# Substitutions in a minibinder against flagellar protein FliS

The target is flagellar protein FliS from Azospirillaceae.

Target sequence: MPSNPYSKATGAYRSANLTLPPVRGIAALLERCQQHAAAASRHAGEGSFDLYAREIDAAINILTGLSLYVGAYLPAPDAQGWQQMLSGLIMALGRSAAGQDVAQRVRACHDRIASLRLLWIKLAGFDRQEPPPLYPVPRRPLLAGDRHG

Starting binder sequence: WNYREVLRAAVEIDRLVEAIVRGRGREEAVRAIYEILKRFGKDSAEILLEFARPFLSEEEYEYLRRAV

Folding the sequences together gives this model.
Amino acid sequence: MPSNPYSKATGAYRSANLTLPPVRGIAALLERCQQHAAAASRHAGEGSFDLYAREIDAAINILTGLSLYVGAYLPAPDAQGWQQMLSGLIMALGRSAAGQDVAQRVRACHDRIASLRLLWIKLAGFDRQEPPPLYPVPRRPLLAGDRHG
Amino acid sequence: WNYREVLRAAVEIDRLVEAIVRGRGREEAVRAIYEILKRFGKDSAEILLEFARPFLSEEEYEYLRRAV
């Protein structure tokens, strides 16, 4: 146990308070995820299930990364709600082949992903005008999209 | 504005959208979304309404726009 948590916490907060999470990176990942879901729906409609499966896997990988990312970014109650939401979507994508009308089931997932992307795009628009943090923020998470700028 | 509150509300709305999609308690879910939107200013409420938009009928969308 730290014997002086305020001293350590102050140092960590000072190091972490320079940036907020890059919401634009999240929106870009959701855009790619949406593209994979759209492609999977097309492939399922054409009967090209090898290609469908590859696109589903790609979409799930993105959502899995986002789930881990929100666990690093948000306070635990908020993170938990988002992780549950993303897990439901991951499961829906993974189970889309388990019934009839696979293309439609994937399209439903696509629409949910598109709604998530739109949410994060609008948040990214407000991020440019967001006031500075009042207090130390969590360490800036590493997100795959950050490398693209 | 605090986008954490928007993100938290999005989780609430996602659960209500699931009820809408299944058709169980659809009217109650739409009314619950209305009350969520009322908690926010216009910009945040618009973001949250557009988040739910793909799952709403035109009538439900117009109803919810009254909260924005």

All structures and outcomes here are computational, coming from structure prediction rather than from an assay.

## Mutant 1: Y3F+L7W+D14E+F55Q

On binder helix 1, Y3 grazes target L123, L7 nestles against L74, W82, W120 and L123 with a backbone hydrogen bond to W82, and D14 touches M85 and pairs with R112. On helix 3, F55 rests against target D111 and R112. This mutant is predicted to be a far worse binder than the starting design, and the model cannot place it reliably. Tryptophan may overcrowd the hydrophobic patch, but the blame cannot be apportioned.

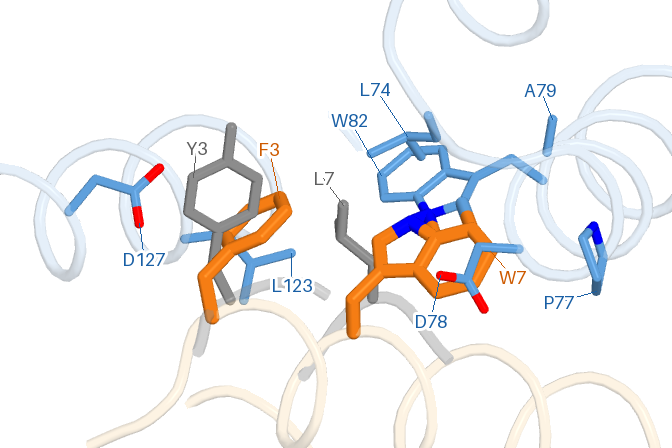
L7W and Y3F near target L74, W82 and L123, with old side chains gray, new ones orange and target residues blue. The close-ups each come from a single predicted structure, whose polar contacts are dashed; the discussion ignores those that don't recur across predictions.

## Mutant 2: W1Q+N2S+A19R+D43E

W1, in the binder's N-terminal loop, lies against target L123 and F126, and D43 on helix 3 also meets F126. N2 and A19 have no stable partners. Introducing these substitutions raises the predicted affinity, and this becomes the working design. E43 keeps the F126 contact, while Q1, S2 and R19 hold nothing steadily. The terminal tryptophan appears dispensable, though these contacts do not explain the gain.

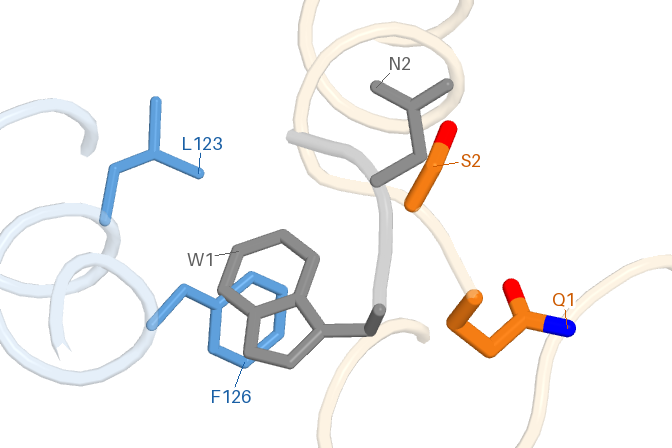
W1Q and N2S, with target L123 and F126.

## Mutant 3: Y3F+R4F+D14E+R15E

All of these lie on binder helix 1. Y3 now touches target V23 and L123 and hydrogen-bonds to Y73, while R4 meets P75 and pairs with D78. D14 engages M85 and R112, and R15 hydrogen-bonds to Q84. Predicted binding deteriorates sharply, leaving no trustworthy pose. Stripping several polar interactions at once is a plausible cause. Y3F and D14E also appeared in mutant 1, which makes them suspects without implicating either alone.

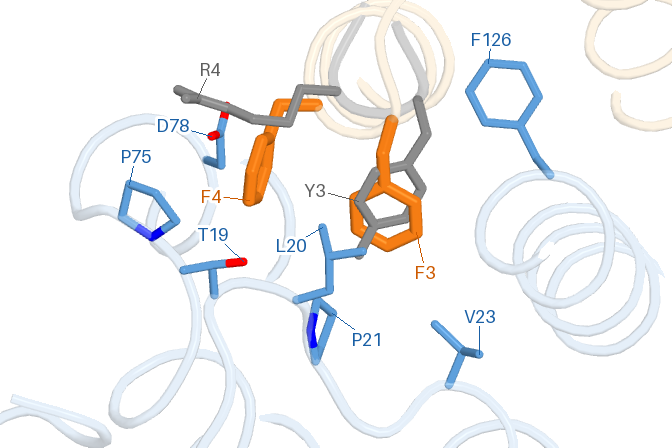
Y3F and R4F, with target V23, P75 and D78.

## Mutant 4: R4Y+V6Y+V11T+F51V

Binder R4 contacts target P75 and D78, V6 touches L123, and V11 sits against G81 and W82. On helix 3, F51 covers target S115, L116 and L119, with a backbone hydrogen bond to S115. According to the model, this combination likely diminishes binding greatly, and the docking becomes uncertain. Valine probably cannot fill the ring's place, although added bulk at position 6 or polarity at 11 could also hurt.

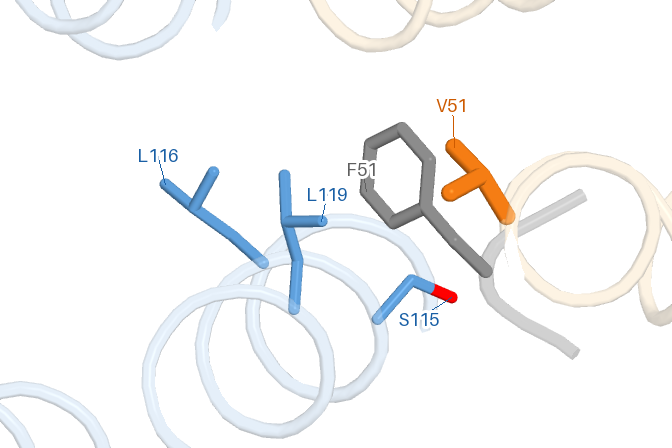
F51V, with target S115, L116 and L119.

## Mutant 5: F51D+P54S

Binder F51 lies across target S115, L116 and L119, and nearby P54 just reaches S115. The mutant is predicted to bind far worse than the working design, with no dependable placement. F51D is the likelier culprit, since burying a carboxylate against leucines costs hydration and offers little in return. Together with mutant 4, this suggests a need for a large hydrophobic side chain here.

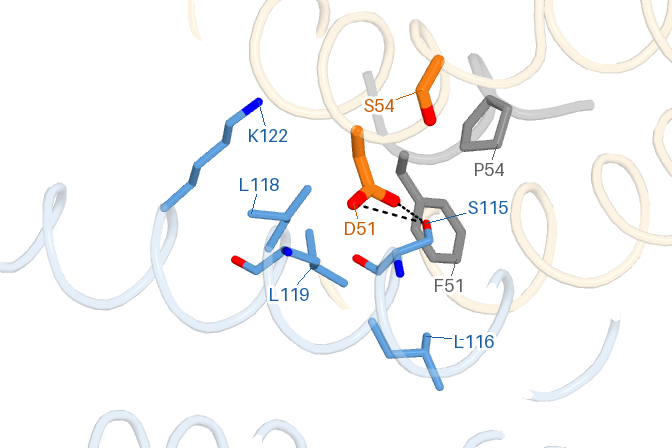
F51D and P54S, with target S115, L116 and L119.

## Mutant 6: V21I+R22E

Neither V21 nor R22, at the end of binder helix 1, makes lasting contact with the target. Introducing the pair raises the predicted affinity, giving a new working design. The pose shifts: I21 reaches target A108 and R112, and binder E18 now lies along R112 and forms a salt bridge with it. E22 stays unengaged. The longer isoleucine may extend the interface, and the charge reversal may make this end of the helix more hospitable to the target's arginine.

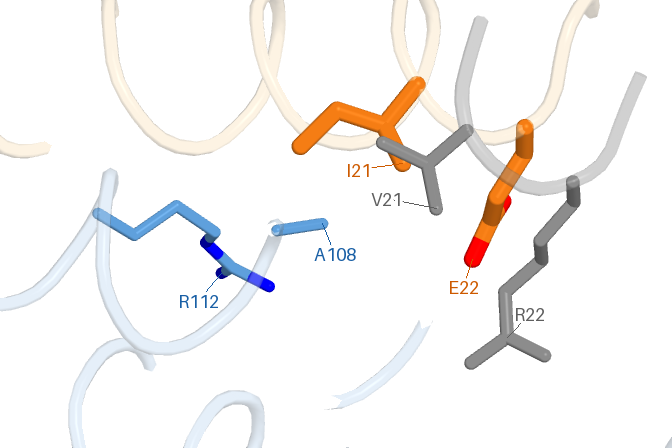
V21I and R22E, with target A108 and R112.

## Mutant 7: L7I+V17A+E43D+E50H

Binder L7 occupies the patch formed by target L74, W82, W120 and L123. V17 brushes R112, E43 touches F126, and E50 has no regular partner. Predicted binding deteriorates greatly. In a shifted pose, I7 meets target G81, W82 and L123, A17 and D43 disengage, and H50 skims S115 and L118. Binder Y3 moves to target D78 and W82, and R4 from P75 to P77, while the R8 salt bridge to D78 and E18's packing against R112 disappear. With so much rearranged, no single cause stands out.

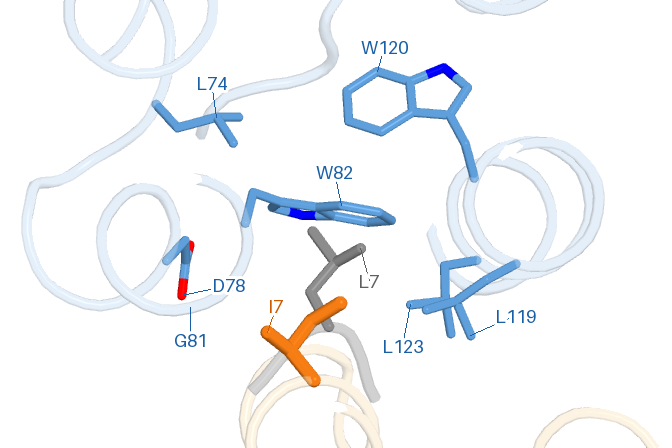
L7I, with target L74, G81, W82, W120 and L123.

## Mutant 8: K42L+I47E

On binder helix 3, K42 has slight contact with target R140, and I47 leans on K122. From what the model says, these substitutions likely weaken binding severely, and no convincing pose emerges. Glutamate beside lysine looks attractive, but isoleucine probably serves the nonpolar stem of that lysine. Disturbance of the binder's own packing is also possible.

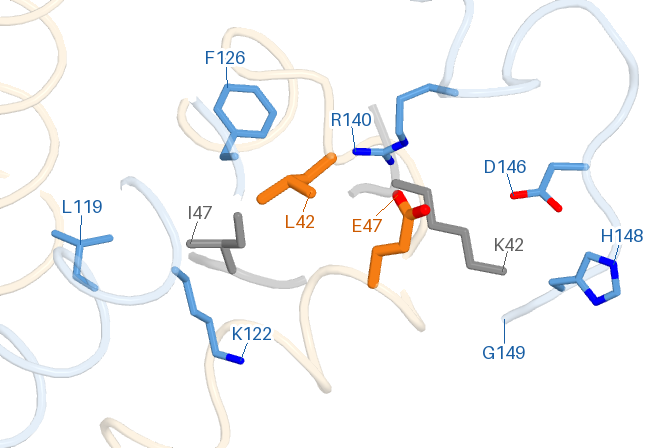
K42L and I47E laid onto the earlier design's pose, with target K122, F126 and R140.

## Mutant 9: S44L+F55L

Binder S44 grazes target F126, while F55, farther along helix 3, lies against D111 and R112. This mutant is a far worse binder than the working design in the prediction. L44 does settle against F126, but L55 loses hold of the target, the pose shifts, and binder E18 and I21 both leave R112. A flat aromatic ring suits an arginine side chain, and it may help position this one for its other partners.

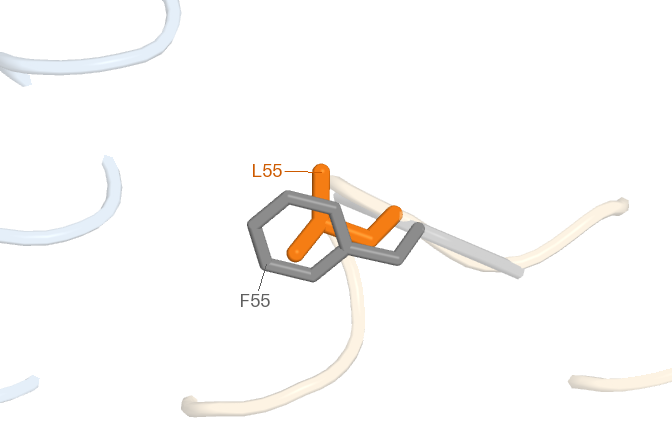
F55L, with the old binder laid onto the new pose and no target residue close enough to draw.

## Mutant 10: Y3L+V17S

On binder helix 1, Y3 touches target V23 and L123, and V17 lightly meets R112. Introducing these substitutions greatly lowers the predicted affinity. L3 retains only L123, and S17 makes no stable contact. Binder P54 gains target S115, but E18 and I21 stop packing against R112, and F55 leaves D111. As with alanine in mutant 7, shrinking residue 17 may loosen the arrangement around R112, though losing the tyrosine could matter as much.

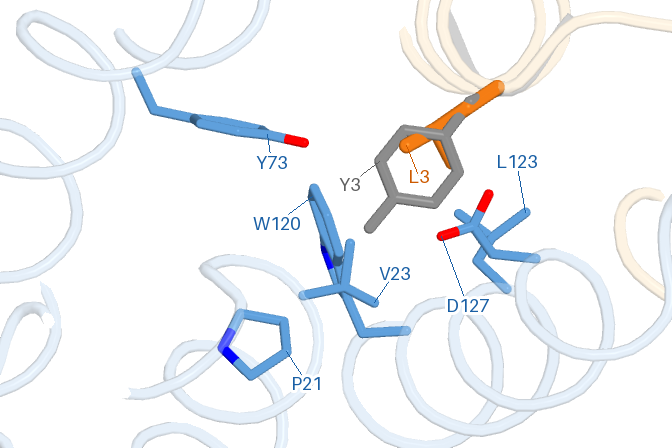
Y3L, with target V23, Y73 and L123.

## Mutant 11: Y3K+F55L

Binder Y3 rests on target V23 and L123, and F55 on D111 and R112. Predicted binding again deteriorates sharply. K3 touches L123 and makes a salt bridge with target D127, and binder P54 picks up D111. However, L55 disengages, E18 and I21 lose their packing against R112, and E43 leaves F126. The resemblance to mutant 9 points toward F55L, and the new ion pair evidently does not compensate.

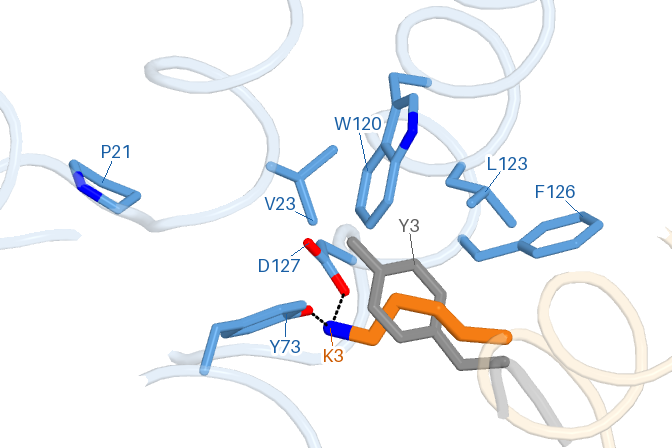
Y3K, with target V23, L123 and D127.

## Mutant 12: E43Q+R65Y

Binder E43 touches target F126, whereas R65 on helix 4 has no steady partner. The model suggests that the pair has little or no effect on binding, and it is not carried forward. Q43 keeps the F126 contact and Y65 remains unengaged. Position 43 seems to contribute through its side-chain carbons rather than its charge.

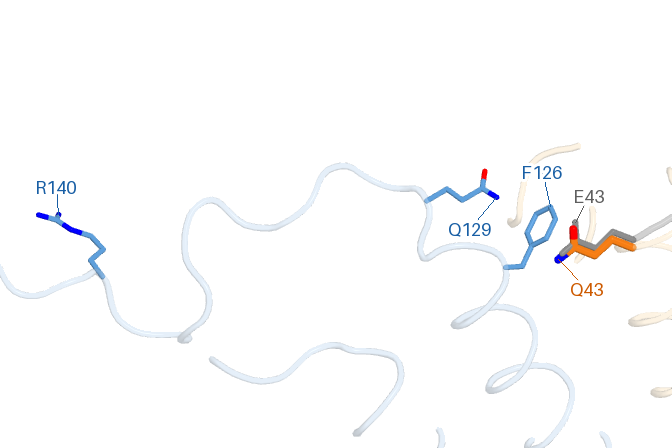
E43Q, with target F126, Q129 and R140.

## Mutant 13: Q1G+A10L

Binder Q1 only skims target F126, and A10 on helix 1 is in light contact with W82 and L119. The mutant is predicted to be a far worse binder than the working design. G1 holds nothing, while L10 presses against target M85 and L119. The pose shifts, bringing binder I47 onto L119 but taking L7 off L123. The leucine may act as a wedge where there is room only for something small.

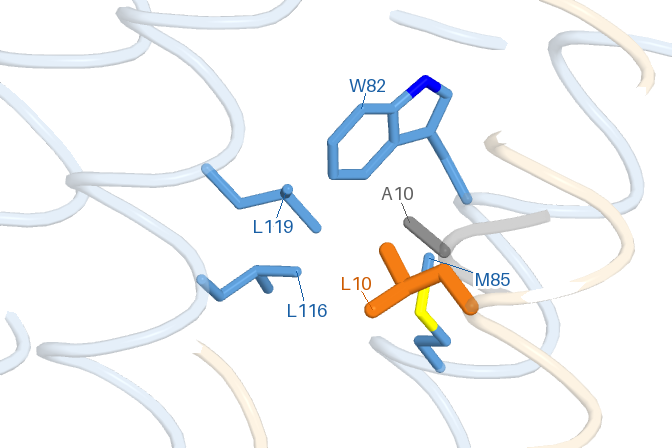
A10L, with target W82, M85, L116 and L119.

## Mutant 14: R8Q+A29S

R8 on binder helix 1 forms a salt bridge with target D78, and A29 on helix 2 makes no consistent contact. Introducing the pair greatly raises the predicted affinity, and it becomes the working design. Q8 just brushes target P77, and S29 stays unengaged. In the shifted pose, binder Y3 lies against D78 and hydrogen-bonds to W82, while R4 moves from P75 to P77. Removing the arginine may let the helix seat better. Mutant 7 showed similar movements and fared badly, however, so they are no guarantee in themselves.

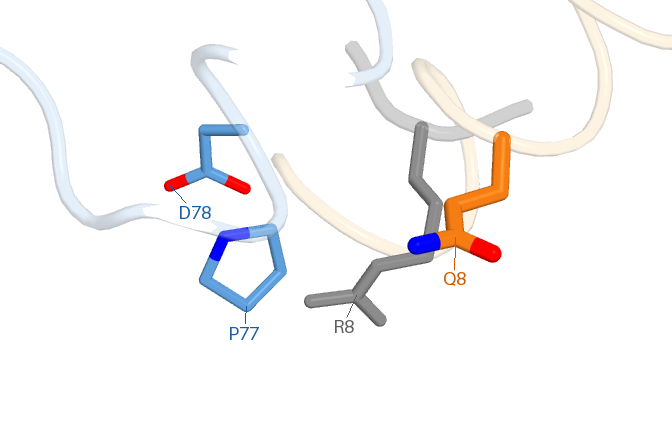
R8Q, with target P77 and D78.

## Mutant 15: A10L+P54A

Binder A10 now sits against target L119, while P54 grazes D111 and S115. Binding in the model deteriorates greatly. A54 keeps a faint contact with D111, L10 reaches M85 and L119, and binder L7 once more loses target L123. The same loss with a different accompanying substitution strengthens the inference that leucine is too bulky at position 10.

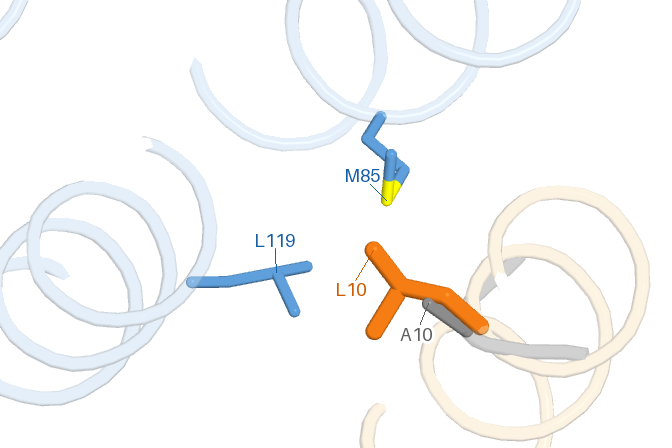
A10L, with target M85 and L119.

## Mutant 16: R4L+E18W+I47W+F55K

Binder R4 touches target P77 and pairs with D78, and E18 pairs with R112. I47 contacts K122 and F126, and F55 covers D111 and R112. By the model's account, this set likely diminishes binding. L4 keeps only P77, W18 spreads over target L89, A92, C109 and R112, W47 meets L118 and K122, and K55 turns to A108. Binder V17 gains R112, and F51's backbone hydrogen bond moves from S115 to R112. The added hydrophobic contact probably fails to repay the loss of the acid and phenyl ring beside that arginine.

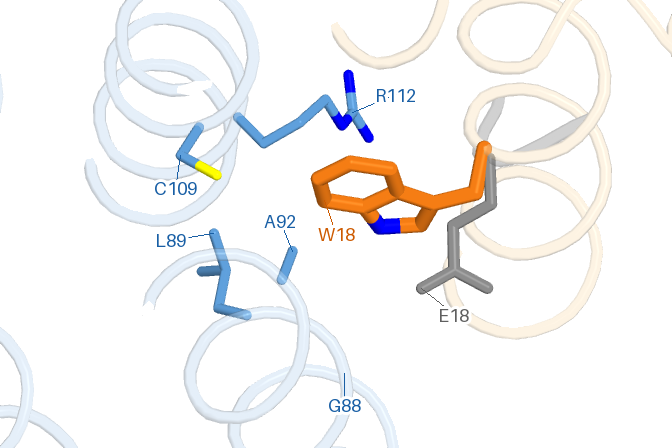
E18W, with target L89, A92, C109 and R112.

## Mutant 17: R4L+R15A

Binder R4 contacts target P77 and forms a salt bridge with D78, while R15 now only brushes Q84. This mutant is predicted to bind about as well as the working design, which stays unchanged. L4 preserves the P77 contact, A15 disengages, and binder L7 gains target G81. The salt bridge appears expendable here, suggesting that mutant 16 suffered from its other substitutions.

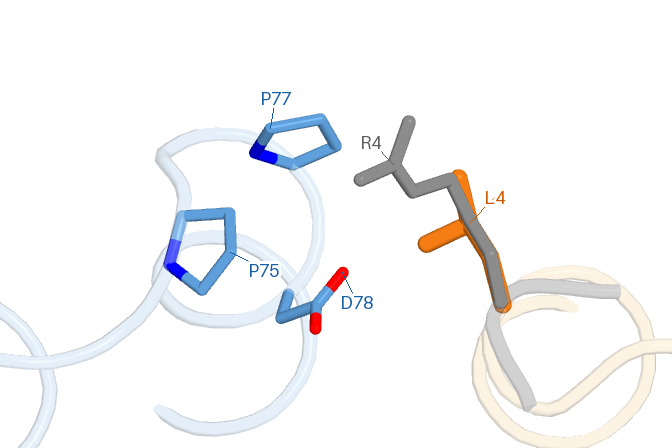
R4L, with target P75, P77 and D78.

## Mutant 18: E43K+S44A

Binder E43 and S44 both lie at the margin of target F126. Introducing these substitutions leaves the predicted affinity about the same, and they are not retained. K43 rests more fully against the ring, and A44 still only grazes it. Acid, amide and amine are all tolerated at position 43, consistent with a partly exposed edge.

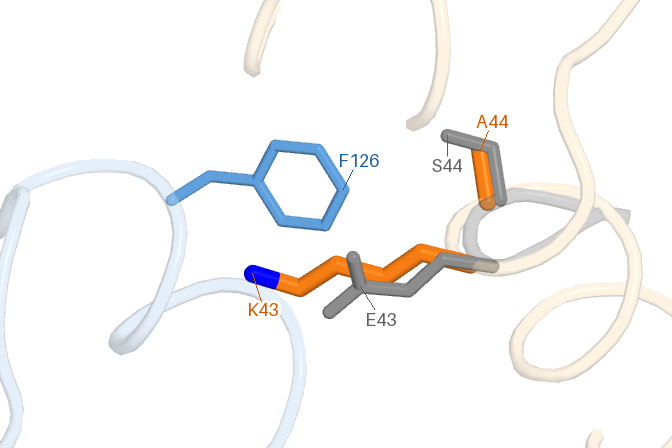
E43K and S44A, with target F126.

## Mutant 19: R15Y+E50K

Binder R15 lightly touches target Q84, and E50 on helix 3 skims S115 and L118. Predicted binding remains comparable, so the working design stands. Y15 finds no stable partner, and binder Y3 gains target F126. K50 lies against L118 but brings its positive charge close to target K122. Packing and repulsion may cancel, or both may simply be weak at this rim.

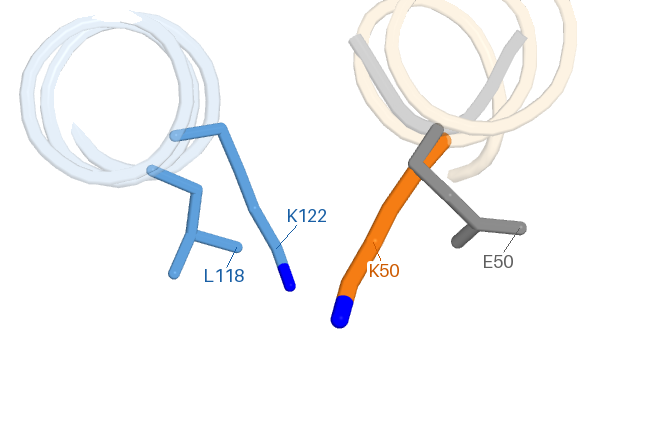
E50K, with target L118 and K122.

## The final design

The best design overall is mutant 14, which carries W1Q+N2S+R8Q+A19R+V21I+R22E+A29S+D43E. It has a confidently modelled interface and is predicted to bind far better than the starting design.

Final binder sequence: QSYREVLQAAVEIDRLVERIIEGRGREESVRAIYEILKRFGKESAEILLEFARPFLSEEEYEYLRRAV

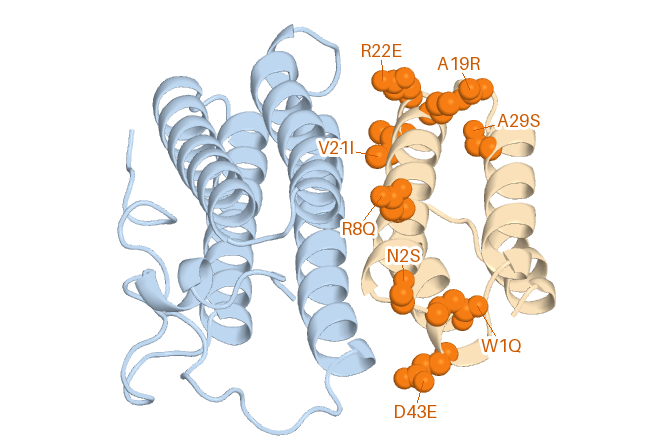
The final complex, with the target pale blue, the binder pale orange and side chains that differ from the start as orange spheres.

## What FliS wants from a binder

Every mutant combined substitutions, so preferences at individual positions are inferences. The predictions favor a closely fitted hydrophobic face on binder helices 1 and 3. On helix 1, V6, L7 and V11 cover the region of target G81, W82, M85 and L123, with a small A10 against L119. Tyrosine at position 3 supplies both a ring and a hydrogen bond to target W82. Helix 3 adds an aliphatic I47 against target K122 and F126, and an aromatic F51 over S115, L116 and L119.

Around target R112, the predictions favor acids at binder positions 14 and 18, with I21 and F55 providing nonpolar support and V17 retained nearby. Salt bridges to target D78 seem less important: neutral glutamine suits binder position 8, and leucine is tolerated at 4. Positions 15, 43 and 50 also accept some variety.

The changes to avoid, on these predictions, are added bulk at binder position 10, acids at 47 or 51, replacement of L7, and loss of the rings at 3, 51 or 55. A new contact is seldom worthwhile if it unseats L7 or loosens the group around target R112.